# Tuning a minibinder against S-adenosyl-L-methionine hydrolase

We start from a 69-residue minibinder with four strands and a helix near its C-terminus, called helix 2. The model cannot say with confidence where it sits on its target, S-adenosyl-L-methionine hydrolase.

Target: MIYTKEPANKVFVFVTAYRGHESLEVNEKMLKGLVRTIKTYPGAYGNIRDENVQGCFKEAGMPAATQERTLKVECTVKQATELTWLACKTYSQDAVLVVNSQTHTAALWSIEDVGEYPQAYPTLKEVALGATLQQVDEPKGECYSVIGGQYWEVV

Starting design: NILKEIGFDEKKYELLSKKEEKEDEDLTVVTYRFKDKKTGNTVILIVIIFDEGIFYHMFNEDRLKEVEQ

Modelled complex:
Amino acid sequence: MIYTKEPANKVFVFVTAYRGHESLEVNEKMLKGLVRTIKTYPGAYGNIRDENVQGCFKEAGMPAATQERTLKVECTVKQATELTWLACKTYSQDAVLVVNSQTHTAALWSIEDVGEYPQAYPTLKEVALGATLQQVDEPKGECYSVIGGQYWEVV
Amino acid sequence: NILKEIGFDEKKYELLSKKEEKEDEDLTVVTYRFKDKKTGNTVILIVIIFDEGIFYHMFNEDRLKEVEQ
């Protein structure tokens, strides 16, 4: 893969539609729906660069993190905001991983509901302060990604 | 009716268009465009239909146009 610098003001959002309590069949259909939505409105949500990232995320109330097929979406910051809203509000995701490959910073983004859609959009909330996304031998946290067979964690 | 099944309040919205696309054998996506009678905004409702259930999400298209800029 080419690790060349992306255009300025672009980030990658790692997002899934999987839920830990659902069957694989249901999770795959939900993910197809998310993919369809992004492809229908790429100006709003960005451009999918990989549909098969292996993500790992521990949902609140679950005893352990689950493996999840995850999308890598190239976004402007505005697009990442909208995609975070879509993932968290519609697909009940706790958070998405937002990575700036130029600065090597990463953050978990989520939302707080502040009103009824579509009159009021959820407030964007950064769950963990942006730090550095680093390749690690073994993740120690509850949120990481597997890209090219390697573990990546916000440290 | 799909809209009634998901509890969509049809009285608040004026239907502008409906597009149904079959993504594969067991997945149908229906995209509705509505005008919100209260705000005048265009609202998109995407309904994802499969054998096991129906999922949907809704968002403000006018906001999305602002994001594209």
């Amino acid at each position: 893969m080419i690790y060349t610098k992306e255009p300025a003001n672009k980030v990658f959002v790692f997002v899934t539609a999987y839920r830990g309590h659902e069957s694989l069949e249901v999770n795959e259909k939900m993910l197809k729906g998310l993919v369809r939505t992004i492809k229908t409105y790429p100006g709003a949500y960005g451009n999918i660069r990989d549909e098969n990232v292996q993500g790992c995320f521990k949902e609140a109330g679950m005893p352990a993190a689950t493996q999840e097929r995850t999308l890598k979406v190239e976004c402007t910051v505005k697009q990442a905001t909208e995609l975070t809203w879509l993932a968290c509000k519609t697909y009940s995701q706790d958070a998405v991983l937002v990575v700036n490959s130029q600065t090597h910073t990463a953050a978990l983004w989520s939302i707080e509901d502040v009103g009824e859609y579509p009159q009021a959009y959820p407030t964007l909330k950064e769950v963990a302060l942006g730090a550095t996304l680093q390749q690690v031998d073994e993740p120690k946290g509850e949120c990481y990604s597997v890209i090219g067979g390697q573990y990546w964690e916000v440290v | 009716n799909i809209l009634k099944e998901i509890g969509f309040d049809e009285k608040k919205y004026e239907l502008l268009s409906k597009k149904e696309e079959k993504e594969d054998e067991d997945l149908t996506v229906v995209t509705y465009r509505f005008k919100d009678k209260k705000t005048g905004n265009t609202v998109i409702l995407i309904v994802i239909i499969f054998d096991e259930g129906i999922f949907y999400h809704m968002f403000n298209e006018d906001r999305l146009k602002e994001v594209e800029q």

Every structure and every verdict on binding here is an in silico prediction, not a measurement. Each mutant is made from the current lead, at first the starting design, and compared with it. Changes always refer to binder residues.

## I46M/E52R/M58L

Problem: What do I46M in strand 3, E52R in a loop and M58L in strand 4 achieve?

Solution: The mutant ranks about level with the current lead. Trading greasy side chains and reversing a loop charge leaves the binder's position uncertain.

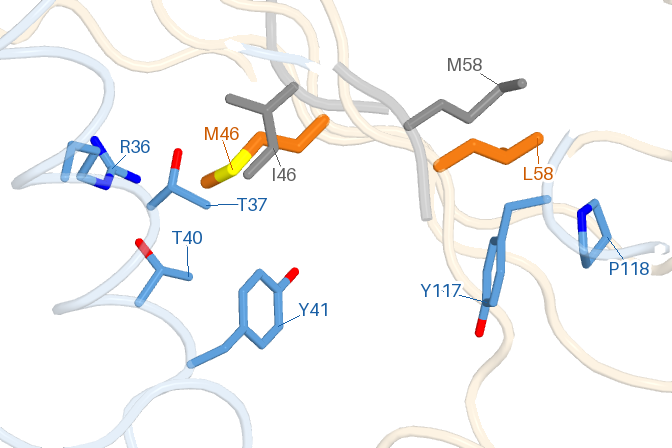
I46M and M58L with target T37, T40 and Y117; in all close-ups, old side chains are gray, new ones orange and target residues blue. Dashes in these pictures mark polar contacts in a single prediction; only those that persist from model to model count as bonds in the text.

## T39R/I44M/M58V

Problem: How does T39R in a loop fare alongside I44M in strand 3 and M58V in strand 4?

Solution: Computed binding hardly moves. Position 44 loses a branched side chain and position 58 gains one, but no reliable interface appears.

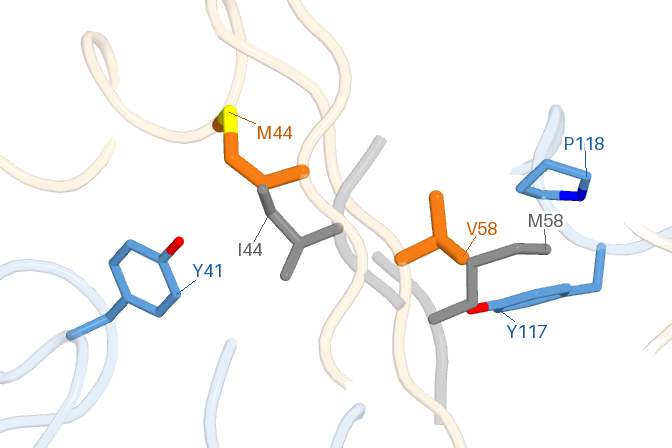
M58V and I44M with target Y41, Y117 and P118.

## R63F/V67F/E68L

Problem: What happens when R63F/V67F/E68L makes helix 2 more hydrophobic?

Solution: The mutant is predicted to bind worse. Greasy side chains pay off when they have somewhere to bury themselves, and the model offers no trustworthy site for these.

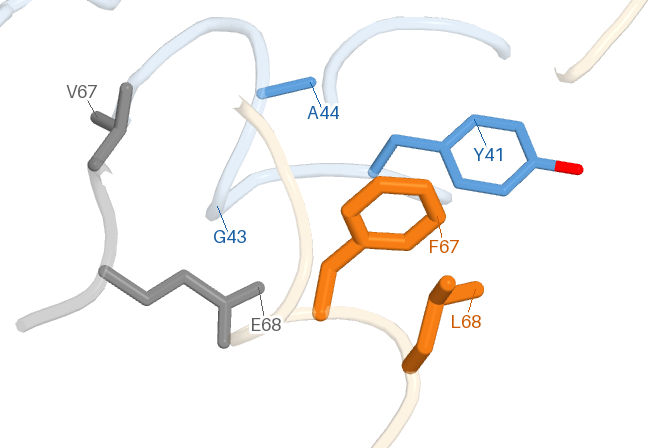
V67F and E68L with target Y41, G43 and A44, the old binder overlaid on the new pose.

## E21A/I48F/E52A

Problem: Does E21A/I48F/E52A, changing strand 1, strand 3 and a loop, shift the prediction?

Solution: The ranking is essentially unchanged. With two acids removed and a ring added, the binder still lacks a definite seat.

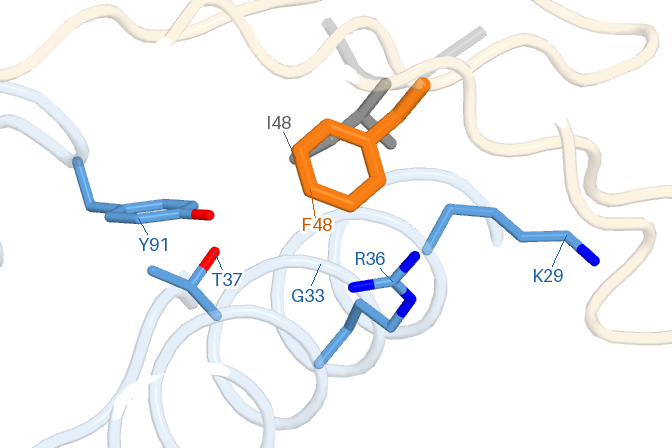
I48F with target G33, R36 and T37.

## D26K/H57Q/E61W

Problem: Where do D26K in a loop, H57Q in strand 4 and E61W in helix 2 take us?

Solution: Computed binding goes down. The binder becomes more positive and gains a bulky ring, but there are no dependable contacts to explain the drop.

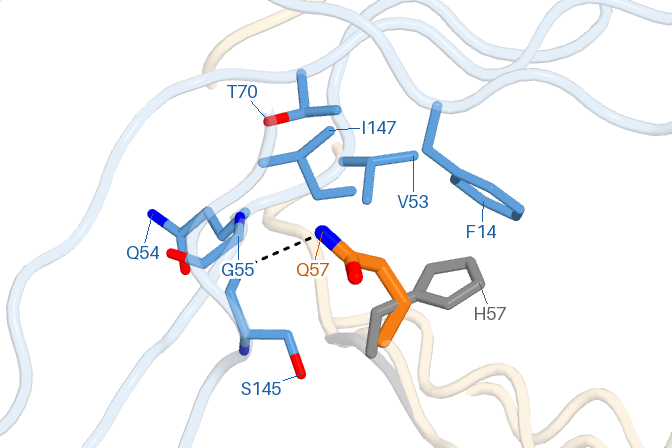
H57Q with target F14, V53 and Q54, the old binder overlaid on the new pose.

## I46K/E52K/E61K

Problem: What does I46K/E52K/E61K do by placing lysines in strand 3, a loop and helix 2?

Solution: It is predicted to impair binding. The placement remains unresolved, so we cannot separate the added positive charge from the loss of a hydrophobic strand residue.

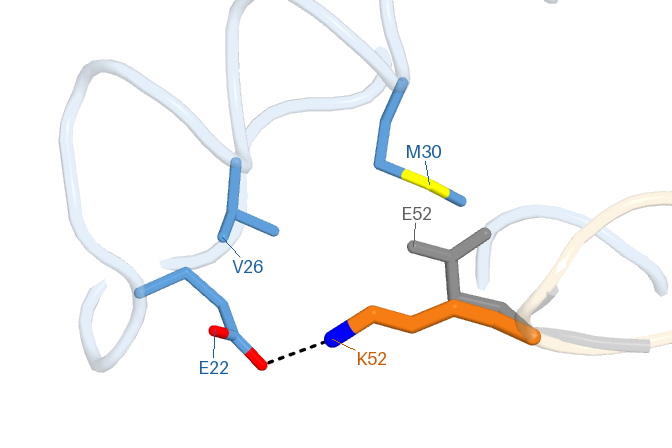
E52K with target E22, V26 and M30, the old binder overlaid on the new pose.

## D36M/I44W/F59Y/N60W

Problem: What comes of D36M/I44W/F59Y/N60W, which enlarges side chains across strands 2, 3 and 4?

Solution: The mutant ranks much as the current lead does. The extra aromatic surface is not enough to fix the binder in place.

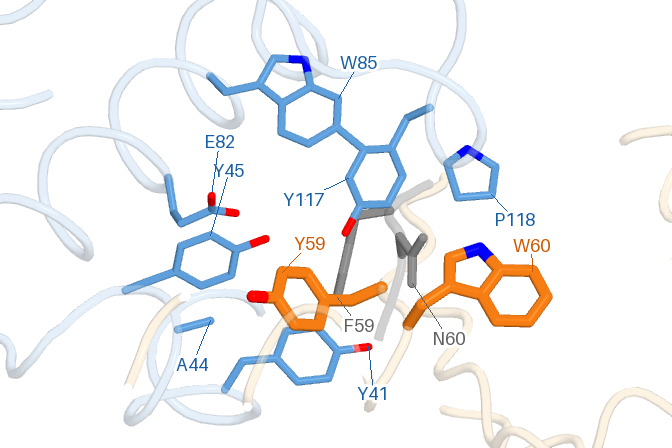
F59Y and N60W with target Y41, Y45, W85 and Y117.

## R33T/D51P/D62T/L64V

Problem: How do R33T in strand 2, D51P in a loop and D62T/L64V in helix 2 fare together?

Solution: They rank lower, with the pose still in doubt. Threonine and valine branch close to the backbone and tend to disfavor helices, though we cannot tell whether that matters here.

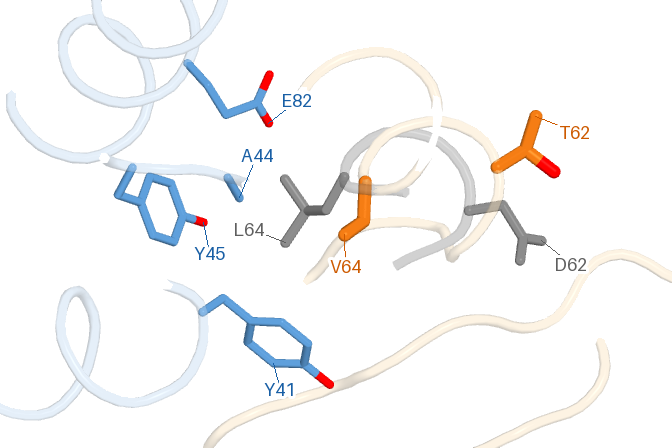
L64V and D62T with target Y41, A44 and E82.

## E23F/F50Y/F55W/R63M

Problem: What follows from E23F/F50Y/F55W in strands 1, 3 and 4, plus R63M in helix 2?

Solution: The mutant is predicted to bind worse. Two charges give way to hydrophobic groups and two rings grow, with no credible interface to reveal which matters.

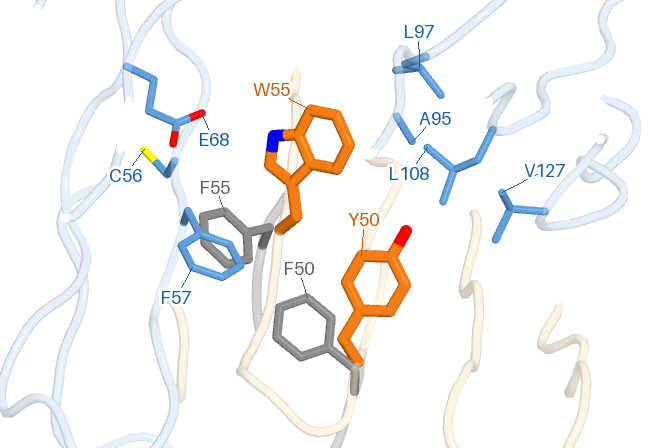
F55W and F50Y with target C56, F57 and L97, the old binder overlaid on the new pose.

## L27I/D51E/R63L

Problem: What is the effect of L27I in strand 2, D51E in a loop and R63L in helix 2?

Solution: Computed binding falls. The first two changes are conservative while the third removes a charge, but the uncertain pose leaves the cause open.

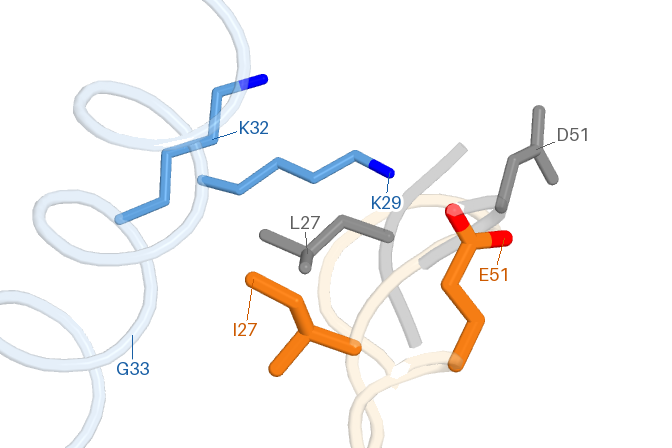
L27I and D51E with target K29, K32 and G33.

## Y13R/L27K/D36N

Problem: How does Y13R/L27K/D36N, adding net positive charge to strands 1 and 2, compare?

Solution: It ranks lower. Two largely hydrophobic side chains become basic and an acid becomes an amide, again without an interface we can interpret.

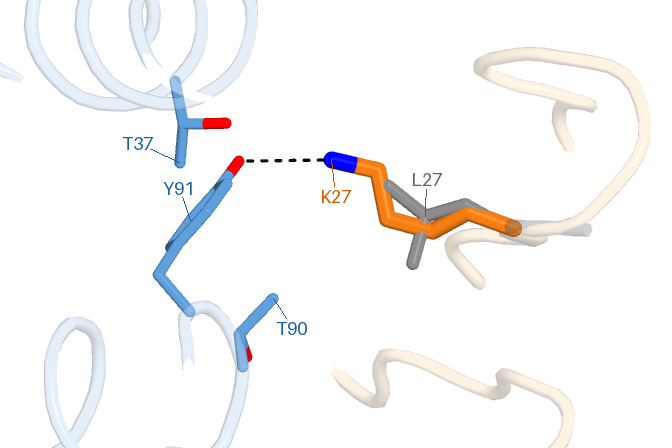
L27K with target T37, T90 and Y91, the old binder overlaid on the new pose.

## V30I/F50M/L64V/E68N

Problem: What do V30I/F50M in strands 2 and 3 and L64V/E68N in helix 2 deliver?

Solution: Predicted binding stays about the same. Reshaping three hydrophobic side chains and removing an acid does not settle where the binder belongs.

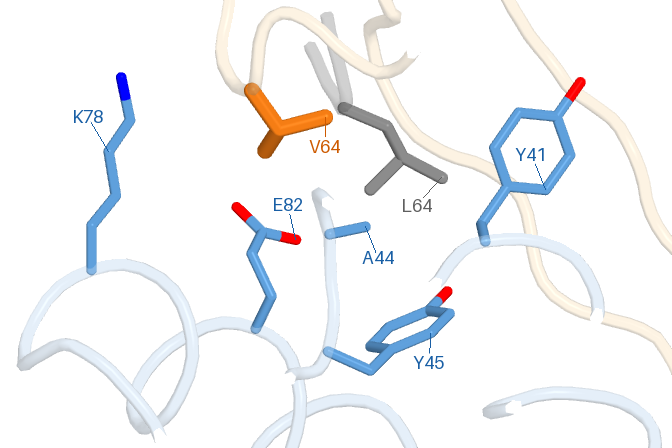
L64V with target A44, K78 and E82.

## D51R/R63D/V67I

Problem: D51R/R63D/V67I swaps charges between a loop and helix 2 and slightly enlarges a helix residue. What results?

Solution: The set is predicted to impair binding, and the pose stays unreliable. Every mutant replacing R63 so far has ranked lower, a hint that the arginine is useful, although it never changes alone. We still hold the starting design.

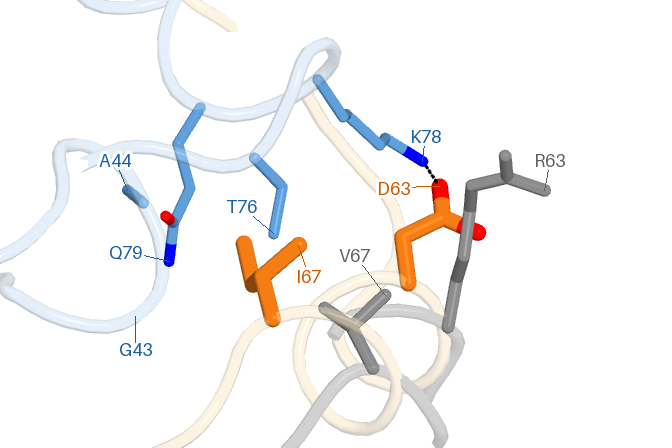
V67I and R63D with target G43, A44 and K78, the old binder overlaid on the new pose.

## L27M/H57N/V67D

Problem: What about L27M in strand 2, H57N in strand 4 and V67D in helix 2?

Solution: This mutant is predicted to bind far better and becomes the current lead. We now have an interface to read. Binder M27 lies against target K32 and R36, whose long carbon stems plausibly suit a flexible, greasy side chain. Binder N57 hydrogen-bonds to target Y45 and touches L86. D67 has no lasting contact with the target.

Mutants containing L27I, L27K or H57Q ranked lower, so exact shape and reach may matter at these positions. All carried other changes, however, and no single change can claim this gain.

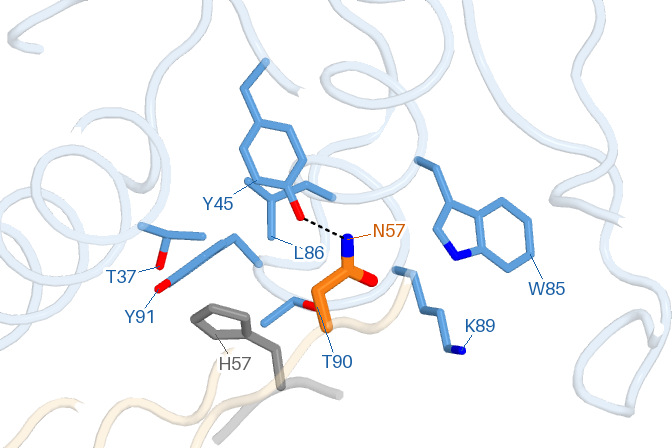
H57N with target Y45, W85 and L86.

## E23W/D24R/F55L/M58F

Problem: How does the current lead respond to E23W/D24R in strand 1 and F55L/M58F in strand 4?

Solution: Computed binding goes down sharply, and the model can no longer place the binder. In the current lead, E23 forms a salt bridge with target R36, and D24 another with target K32. Tryptophan cannot replace that charge pairing, and arginine would face a like charge.

The mutant also shrinks F55, which rests on target M30 and T90, and stiffens M58, which meets target Y117. Any of these could contribute.

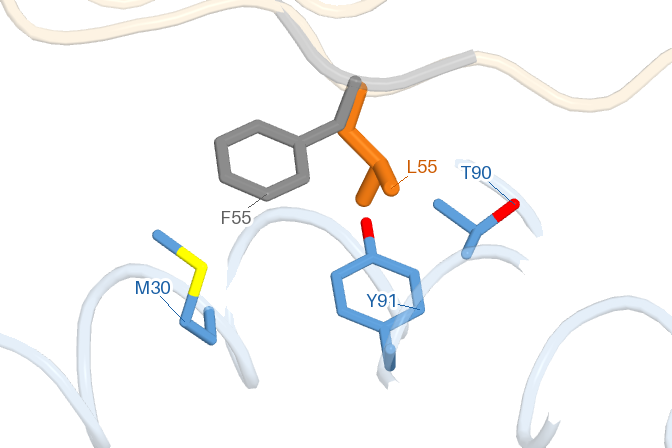
F55L with target M30, T90 and Y91, the mutant overlaid on the earlier design's pose.

## E23Q/V29D/M58E

Problem: What do E23Q/V29D/M58E, in strands 1, 2 and 4, do to the prediction?

Solution: The mutant ranks far lower and loses its defined pose. Glutamine keeps the shape of E23 but lacks the charge that pairs with target R36. V29 touches that same arginine, so an acid there might look attractive, but aspartate is a poor strand former and costly to bury. M58E likewise puts a charge where methionine lay against target Y117.

This mutant and the previous one both alter positions 23 and 58, so we cannot tell which is more sensitive.

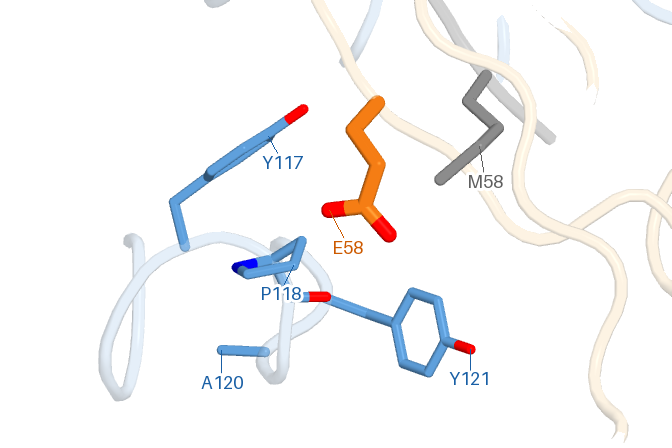
M58E with target Y117, P118 and Y121.

## V43N/L64V/E68N

Problem: What happens with V43N in strand 3 and L64V/E68N in helix 2?

Solution: The mutant is predicted to bind much better and takes over as the current lead. Binder L64 touched target A44, K78 and E82, whereas the smaller valine keeps only A44. N68 hydrogen-bonds to the backbone of target G43, where E68 had no stable partner. Binder position 43 makes no persistent contact before or after.

Elsewhere, binder D67 now reaches target K78, I48 meets G33 and F55 meets Y91, suggesting that the binder settles more snugly. L64V and E68N appeared together earlier without a gain. They may need an established interface, or V43N may help indirectly.

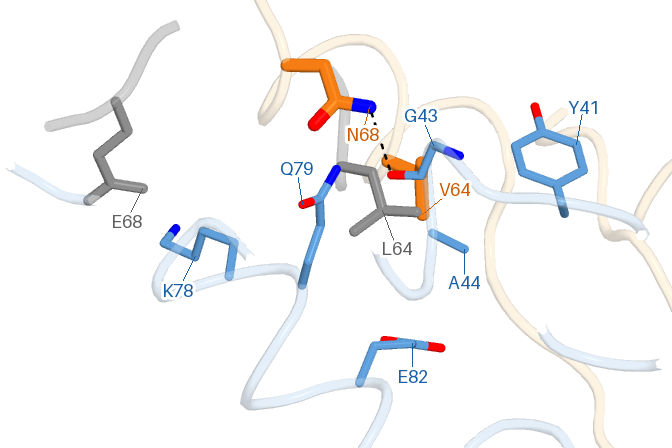
L64V and E68N with target G43, A44, K78 and E82.

## E10Q/F50L/Y56A

Problem: How do E10Q in a loop, F50L in strand 3 and Y56A in strand 4 compare?

Solution: Computed binding holds roughly steady, so the current lead stays. Binder F50 covered target K29, M30 and G33, while leucine retains only K29. A56 keeps the backbone hydrogen bond to target T90, which needs no tyrosine ring, adds one to Y117, and touches Y117 and P118. Position 10 has no regular target partner either way.

Binder F8 also gains target P118, and E52 gains V26 and M30. New contacts need not mean a higher rank.

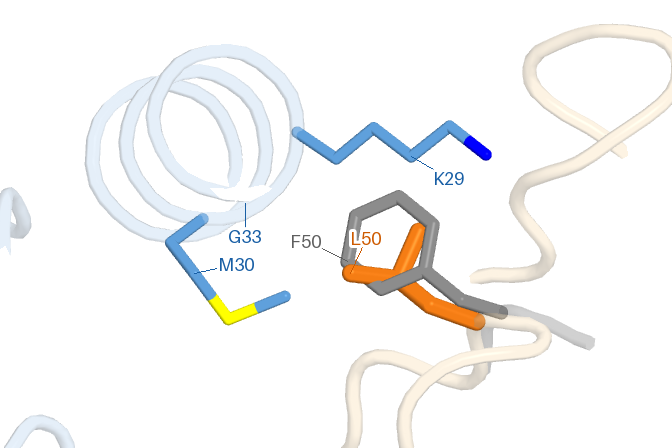
F50L with target K29, M30 and G33.

## N1D/V29A/F50L/Y56A

Problem: What if F50L/Y56A comes instead with N1D at the N-terminus and V29A in strand 2?

Solution: This combination is predicted to improve binding and becomes the current lead. Binder L50 touches target K29 and M30, giving up phenylalanine's contact with G33, and E52 again picks up V26 and M30. A56 retains the backbone bond to target T90. A29 still meets target R36, so a small nonpolar side chain seems sufficient there. Position 1 stays without a steady contact.

Because F50L/Y56A brought no gain in the previous mutant, the difference presumably involves N1D, V29A or the absence of E10Q. The contacts do not resolve which.

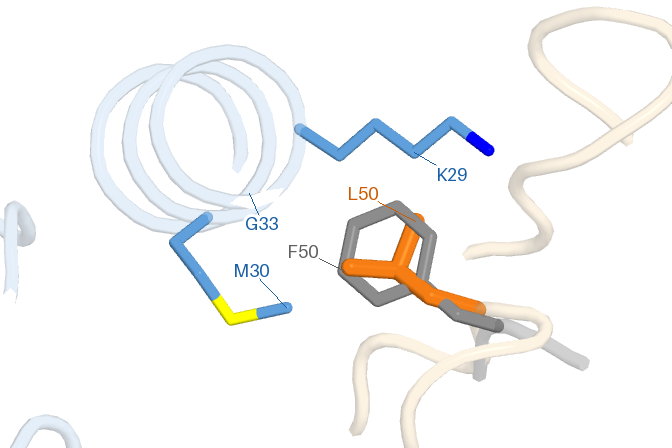
F50L with target K29, M30 and G33.

## What the target asks of a binder

This last mutant is the best overall, ranking far above the start with a confidently predicted interface. It carries L27M/H57N/V67D, V43N/L64V/E68N and N1D/V29A/F50L/Y56A.

Final design: DILKEIGFDEKKYELLSKKEEKEDEDMTAVTYRFKDKKTGNTNILIVIILDEGIFANMFNEDRVKEDNQ

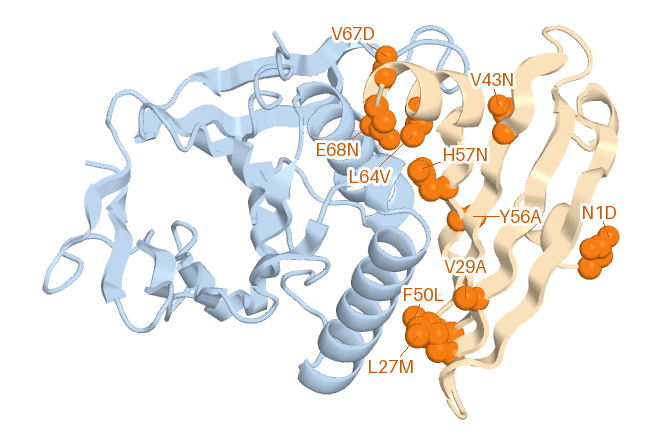
The final complex, with the target pale blue, the binder pale orange and side chains that differ from the start as orange spheres.

The predictions favor acids facing the basic residues of one target helix: binder E21 and E23 pair with R36, D24 with K32, and E52 with K29. Beside them, they favor small to medium nonpolar side chains. Binder M27, A29, I46, I48 and L50 cover the target from K29 to T40.

Along strand 4, the modelled interface uses aromatic rings and a compact amide. Binder F55 meets target M30, T90 and Y91, and F59 meets Y41, A44 and Y45, while N57 hydrogen-bonds to Y45 and W85. Binder A56 and M58 bond through their backbones to target T90 and Y117, with M58 also touching P118. Binder D36, N41 and N60 offer polar partners to target Q119.

In helix 2, the favored pattern is mostly polar, with a small V64 against target A44. Binder R63 forms a salt bridge with target E82 and bonds to the backbone of P118 and Q119. Binder E61, D67 and N68 hydrogen-bond to target Y41, Y121 and the G43 backbone, respectively.

The predictions argue against removing the acids at binder positions 23 and 24, putting acids at 29 and 58, replacing R63 or making helix 2 greasy. Each warning comes from combined changes, so it is a guide rather than a proven rule for any one position.